Minibinder mutants against acetate--CoA ligase

The target is acetate--CoA ligase [ADP-forming] II subunit alpha.

Target sequence: MSIETILNYKNIAVVGISDNPERPSYDVAGFLEEHGYNIIPVNPSLAEWKGKKSYPDLKSIPVKVDVVDIFRRPEAVPPIVDEAIAIKAKAVWMQLGIVNEEAAAKAMATGIEVVMDKCMKIEYNRLKR

Starting binder sequence: DNLSPEERDFSMGVIVEWSRALLEDLRSHGAVPAAREAGRLFRRLAGFARQRAATSSKRRKRALERRINSHYQQILRIRRDVQEAM

The predicted pose of the binder on its target:
């Protein structure tokens, strides 16, 4: 599955999303929302993001998730990937600066596509301009 | 934000990488004046990140974080302006 194919999915769970405008997660999630993506905020420390309910984890999301978009330290990635496997997400995306080869291998072994160390906003602009 | 020192260190490293990626993107689009300005901002940002890594003062670390974030936002704005002009 190519990056272009992953960017055609619309239901994006953004793990580690922030309501602080100075954070990359705010910028990227806002951009994606403005470009037709359904953003599902995931952060146990946040009640809502731009009026959308924030979920404490992936398993609590009541709708189908296509892409799990991760803005967390590499050490925090493995349990997020375990949840992505459990909910049968189609792809896991570790944002720029975030790499966990072991978690990626585990996800790929179950048929989940994985992108690491890339920004969804930058890739969108490169491919869909 | 109530980030641990480790989380702050990681967050600043991510900002540096994002700033570098934005600069590279500007260069690849041939926006020479914008890429030159973003390059100057990035060099200053990278310098602040080195100073932040070199100091044990929490007060100075926080001041440098504000500088790093400000320069990142300026680079992001340059990229946005180039994108709107295309």
């Amino acid at each position: 599955m190519s990056i272009e194919t992953i960017l055609n999915y619309k239901n994006i769970a953004v793990v580690g999303i922030s309501d602080n405008p100075e954070r990359p997660s705010y910028d990227v999630a806002g951009f994606l929302e403005e470009h037709g993506y359904n953003i599902i905020p995931v952060n146990p420390s946040l009640a809502e993001w731009k009026g959308k309910k924030s979920y404490p984890d992936l398993k609590s999301i009541p709708v189908k998730v296509d892409v799990v978009d991760i803005f967390r330290r590499p050490e925090a990635v493995p349990p997020i990937v375990d949840e992505a496997i459990a909910i049968k997400a189609k792809a896991v995306w570790m944002q720029l600066g975030i790499v966990n080869e072991e978690a990626a291998a585990k996800a790929m072994a179950t048929g989940i596509e994985v992108v690491m160390d890339k920004c969804m906003k930058i890739e969108y602009n490169r491919l869909k301009r | 934000d109530n980030l641990s020192p480790e989380e702050r260190d990681f967050s600043m490293g991510v900002i540096v990488e994002w700033s570098r990626a934005l600069l590279e993107d500007l260069r690849s689009h041939g926006a020479v004046p914008a890429a030159r300005e973003a390059g100057r901002l990035f060099r200053r940002l990278a310098g602040f990140a080195r100073q932040r890594a070199a100091t044990s003062s929490k007060r100075r670390k926080r001041a440098l974080e504000r500088r790093i974030n400000s320069h990142y936002q300026q680079i992001l704005r340059i990229r946005r302006d180039v994108q709107e002009a295309m």

All structures here are modeled, so every effect on binding is a prediction rather than a measurement.

Mutant 1. Arg80Ile replaces an arginine in binder helix 3 that only grazes the target's Asp27. Predicted affinity after Arg80Ile is reduced. The mutant cannot be placed reliably on the target, which the loss of so marginal a contact does not explain. The starting design remains the current lead.

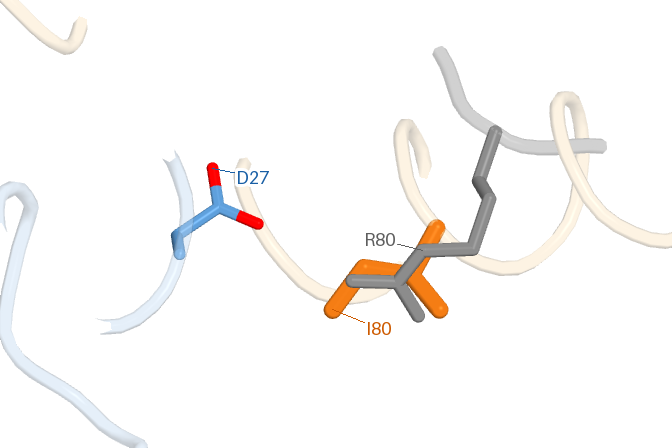
Arg80Ile near target Asp27, with the old side chain in gray, the new one in orange and target residues in blue. Throughout, dashed lines are the polar contacts of just the one model drawn; a bond that most other predictions lack is treated as absent in the text.

Mutant 2. Arg79Tyr changes a helix 3 residue that just reaches target Asn125. The mutation gives a far better predicted binder and becomes the current lead. Tyr79 rests against target Lys121 and hydrogen-bonds to Asn125, while binder Asp25 gains contact with target Ile122 and salt bridges to Arg126 and Arg129. A neutral aromatic side chain probably suits this basic patch better than another positive charge.

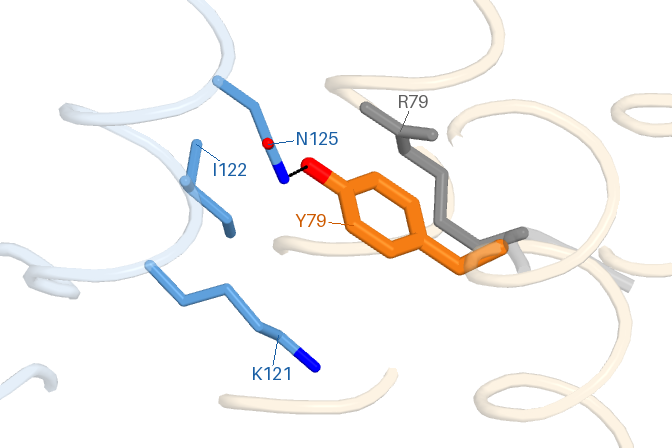
Arg79Tyr beside target Lys121, Ile122 and Asn125.

Mutant 3. Leu3Phe, Phe10Arg and Met86Ile come together. In the binder's terminal loops, Leu3 brushes target Arg23 and Met86 lies against target Arg129; in helix 1, Phe10 meets target Arg73 and Pro74. With these mutations, the binder is predicted to bind far less tightly. No dependable binding mode emerges. Repulsion between Arg10 and the target's arginines is plausible, but that mutation is not isolated.

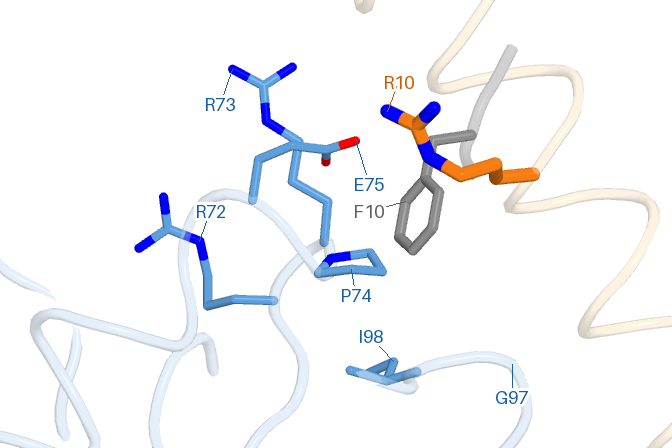
Phe10Arg among target Arg72, Arg73, Pro74 and Ile98.

Mutant 4. Trp18His shrinks a helix 1 residue that contacts target Pro24, Val28, Phe71, Gln95, Leu96 and Cys119 and hydrogen-bonds to the Leu96 backbone. Computed affinity after Trp18His is greatly improved, making this the current lead. His18 keeps only Pro24, Leu96 and Cys119, but binder Phe10, Val14 and Glu17 now reach target Ile98, Pro24 and Leu96, respectively. Binder Gln73 and Arg80 lose polar links to target Glu22 and Asp27. The smaller ring may let helix 1 settle better along its length.

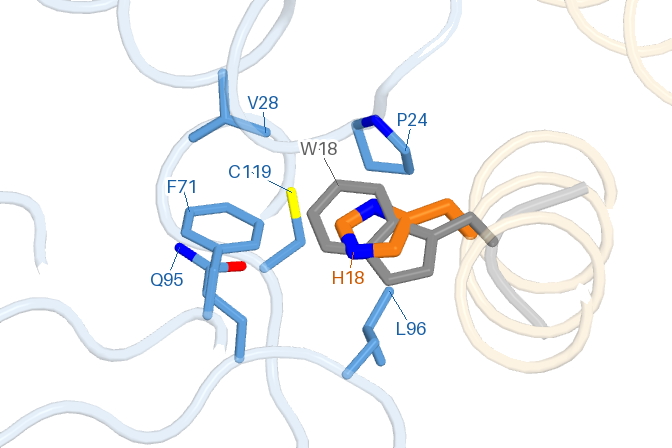
Trp18His surrounded by target Pro24, Val28, Phe71, Gln95, Leu96 and Cys119.

Mutant 5. Ala21Leu enlarges a helix 1 residue lying against target Leu96. The mutation yields a worse predicted binder and is dropped. Leu21 still touches Leu96, but binder His18 loses target Pro24 and Cys119, and binder Asp25 loses target Ile122. The added bulk likely props the helix away from the surface.

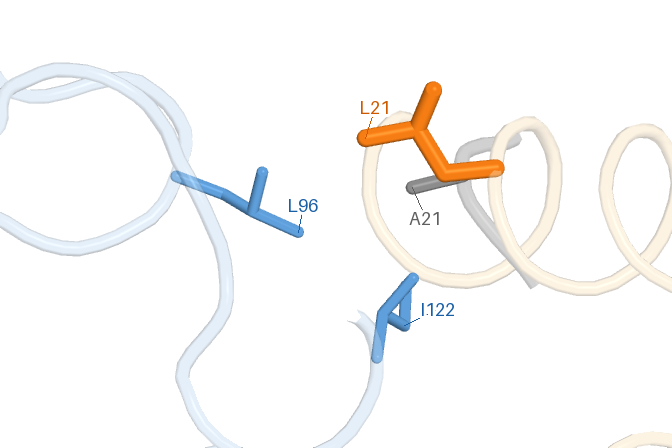
Ala21Leu near target Leu96 and Ile122.

Mutant 6. Glu17Leu removes a charge from helix 1, at a residue that also touches target Leu96. With Glu17Leu, the binder is expected to bind about as tightly, and the current lead stands. Leu17 keeps that contact, while binder Ser11 loses its hydrogen bond to target Arg23 and binder Ala21 leaves Leu96. The charge seems dispensable.

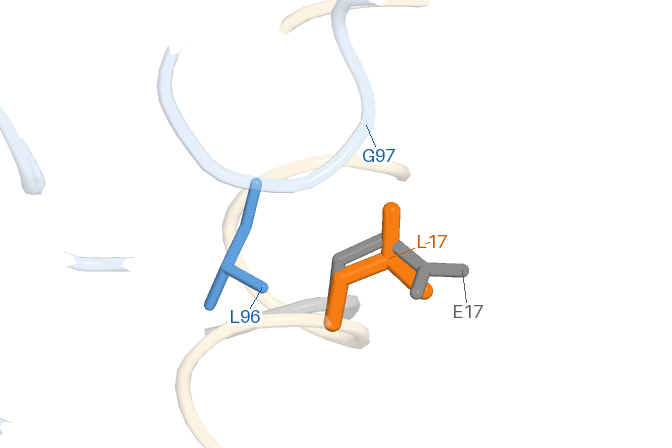
Glu17Leu beside target Leu96 and Gly97.

Mutant 7. Leu76Tyr alters a helix 3 residue resting on target Asp27. Modeled affinity after Leu76Tyr is sharply reduced, so leucine stays. Tyr76 retains Asp27 and adds target Lys121, and binder Tyr72 and Gln73 gain hydrogen bonds to Asp27. These gains do not explain the result, though the ring may be too bulky here.

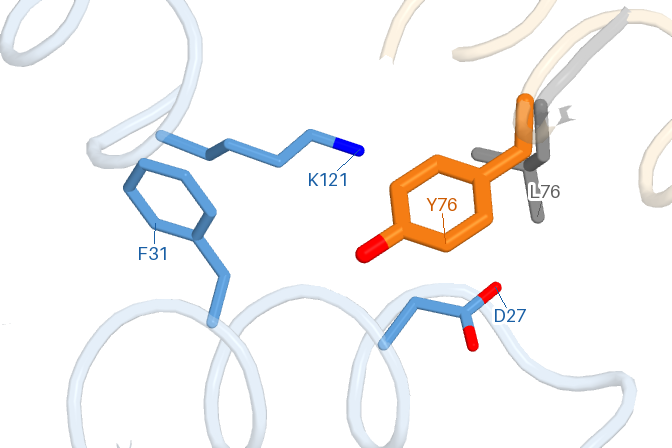
Leu76Tyr near target Asp27, Phe31 and Lys121.

Mutant 8. Ser11Gln, His18Trp and His29Glu all fall in helix 1. Ser11 hydrogen-bonds to target Arg23, His18 touches target Pro24, Leu96 and Cys119, and His29 leans on and hydrogen-bonds to target Arg129. The combination makes a far worse predicted binder and is discarded. Gln11 touches Arg23 without the hydrogen bond, Trp18 regains its broad contacts, and Glu29 forms a salt bridge with Arg129. Binder Glu17 and Tyr72 lose target Leu96 and Pro24, respectively. Given mutant 4, the restored tryptophan probably contributes.

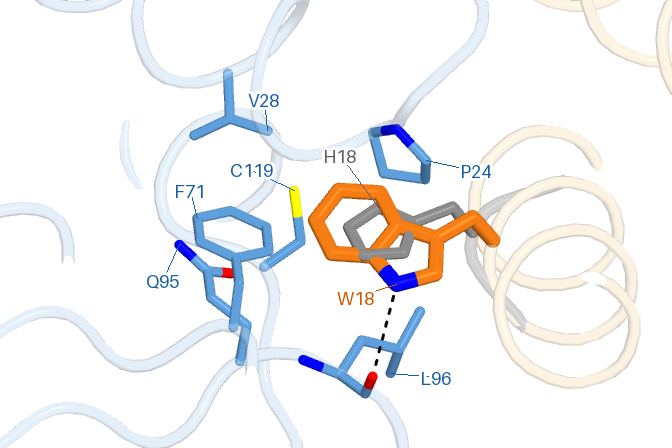
His18Trp among target Pro24, Val28, Phe71, Gln95, Leu96 and Cys119.

Mutant 9. Glu7Phe and Phe10Ile in helix 1 accompany Leu76Phe in helix 3. On the target, Glu7 skims Arg73, Phe10 covers Arg72, Arg73 and Ile98, and Leu76 meets Asp27. With these mutations, the binder is predicted to bind much less tightly, and none is kept. Its placement is uncertain, so the contacts cannot single out a cause.

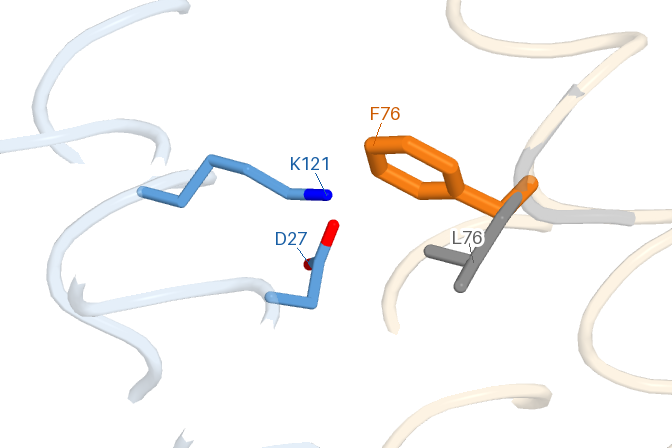
Leu76Phe near target Asp27 and Lys121, with the mutant overlaid on the current lead's pose.

Mutant 10. Phe10Leu alone removes the helix 1 ring that covers target Arg72, Arg73 and Ile98. Predicted affinity after Phe10Leu is greatly reduced, so phenylalanine stays. Leu10 keeps the arginines but misses Ile98, and binder Arg8 comes close to the like-charged target Arg23. The ring's reach and flat face likely matter.

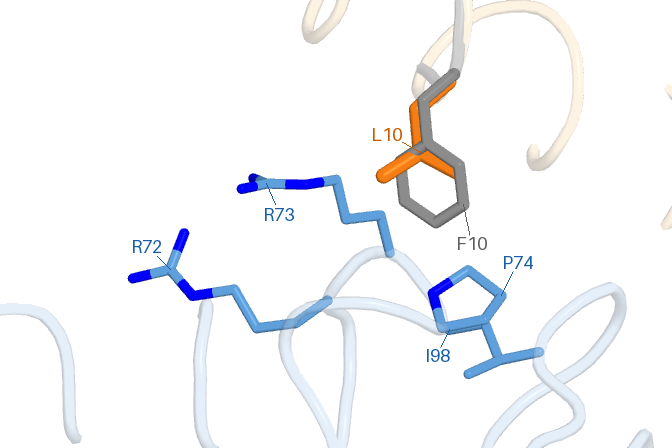
Phe10Leu beside target Arg72, Arg73, Pro74 and Ile98.

Mutant 11. Phe10Glu and Leu22Ile in helix 1 join Tyr72Lys in helix 3. On the target, Phe10 contacts Arg72, Arg73 and Ile98, Leu22 contacts Ile122, and the tyrosine contacts Pro24. The set gives a far worse computed binder and is dropped. No reliable complex is obtained. Losing the Phe10 ring is a likely contributor, as in mutant 10, although the other mutations may share the cost.

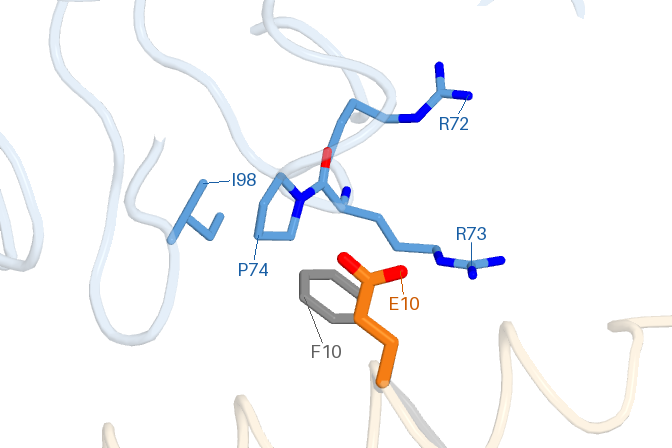
Phe10Glu near target Arg72, Arg73, Pro74 and Ile98, with the mutant overlaid on the current lead's pose.

Mutant 12. Leu22Ala and Ser28Ala in helix 1 come with Ala63Arg in helix 3. Only Leu22 has a steady partner, target Ile122. With these mutations, the binder is expected to bind about as tightly, leaving the current lead in place. Ala22 hardly reaches Ile122 and the others still make no lasting contact, suggesting that the leucine contributes little.

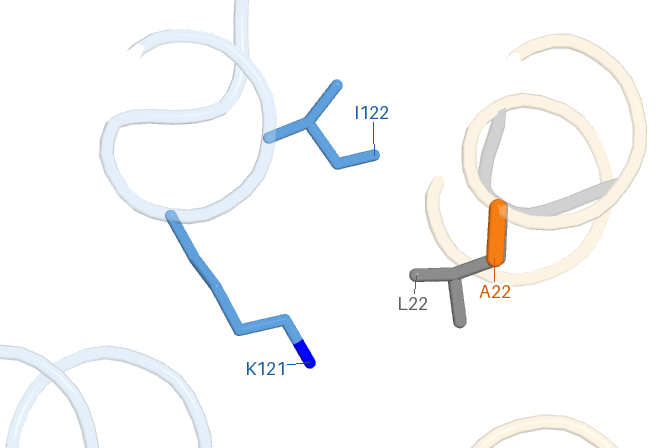
Leu22Ala near target Lys121 and Ile122.

Mutant 13. Glu7Asp shortens a helix 1 side chain that skims target Arg73. Computed affinity after Glu7Asp is essentially unchanged, and the mutation is not kept. Asp7 forms a salt bridge with Arg73, while binder Arg8 nears target Arg23. The effects may cancel, or the bridge may be worth little in water.

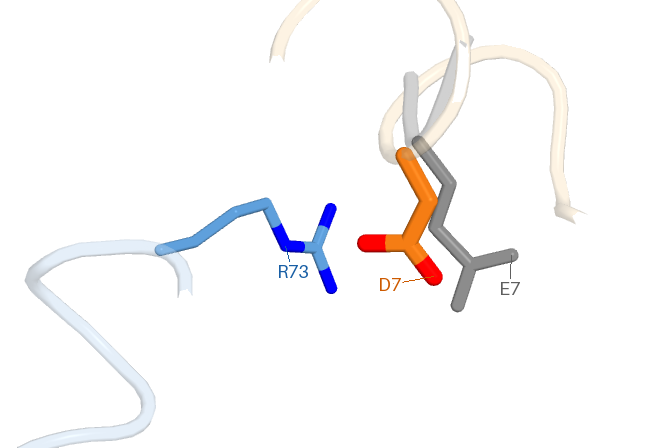
Glu7Asp beside target Arg73.

Mutant 14. Ser11Glu replaces the helix 1 serine that hydrogen-bonds to target Arg23. The mutation brings no real change in predicted binding, so the current lead stands. Glu11 lies along Arg23 and forms a salt bridge with it, and binder Phe10 adds target Phe71. One polar interaction seems to substitute for another.

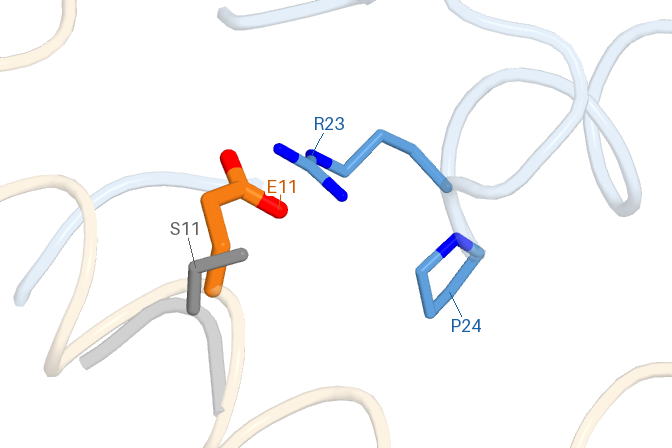
Ser11Glu near target Arg23 and Pro24.

Mutant 15. Ser11Glu is combined with Val14Gln and His29Ile, all in helix 1. Ser11 and His29 hydrogen-bond to target Arg23 and Arg129, respectively, and Val14 touches target Pro24. With these mutations, the binder is predicted to bind more tightly and becomes the current lead. Glu11 pairs with Arg23, Gln14 hydrogen-bonds to the target's Leu96 backbone, and Ile29 rests on Arg129. Binder Phe10 and Glu17 add target Phe71 and Gly97, although binder Arg8 nears Arg23. Since Ser11Glu alone is neutral, the gain probably involves Gln14, Ile29 or the combination.

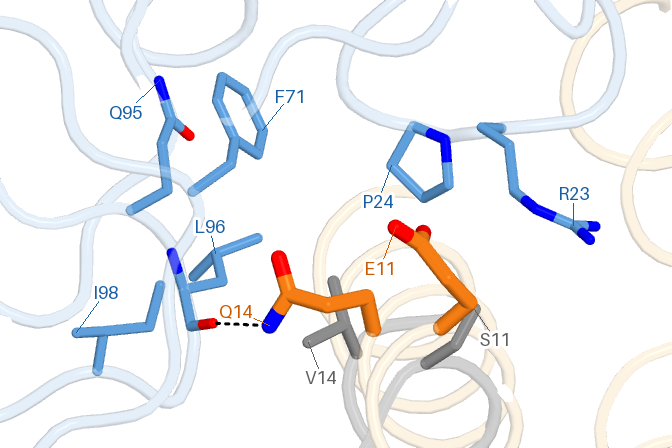
Val14Gln and Ser11Glu among target Arg23, Pro24, Phe71, Gln95, Leu96 and Ile98.

Mutant 16. Gln83Met changes a helix 3 residue that touches target Asn125 and hydrogen-bonds to Arg129. Modeled affinity after Gln83Met is about unchanged, and glutamine stays. Met83 keeps Asn125, but neither it nor binder Tyr79 now hydrogen-bonds to Arg129, so those bonds appear to add little.

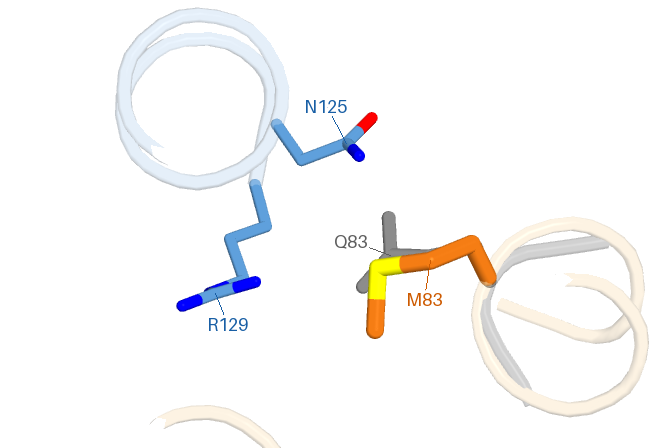
Gln83Met beside target Asn125 and Arg129.

The best design overall is mutant 15, which carries Ser11Glu, Val14Gln, Trp18His, His29Ile and Arg79Tyr. Its interface is modeled with confidence, and it is predicted to bind far better than the start.

Final binder sequence: DNLSPEERDFEMGQIVEHSRALLEDLRSIGAVPAAREAGRLFRRLAGFARQRAATSSKRRKRALERRINSHYQQILRIYRDVQEAM

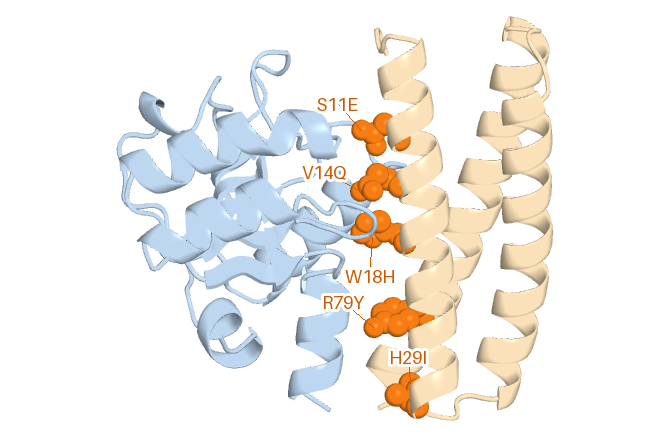
The final complex, with the target in pale blue, the binder in pale orange and the side chains that differ from the start as orange spheres.

Against this target, the predictions favor a binder whose helix 1 fits closely over target Pro24 and Leu96. That means phenylalanine at binder position 10 to span target Arg72, Arg73 and Ile98, histidine rather than tryptophan at 18, and a small residue at 21. Binder Glu11, Gln14 and Ile29 are favored as a set. In helix 3, leucine is preferred at 76 and tyrosine over arginine at 79, facing the basic patch that binder Asp25 also engages. Binder positions 7, 17, 22 and 83 tolerate some change. The predictions argue against removing the Phe10 ring, adding bulk at 18, 21 or 76, and assuming that an extra contact or salt bridge will by itself tighten binding.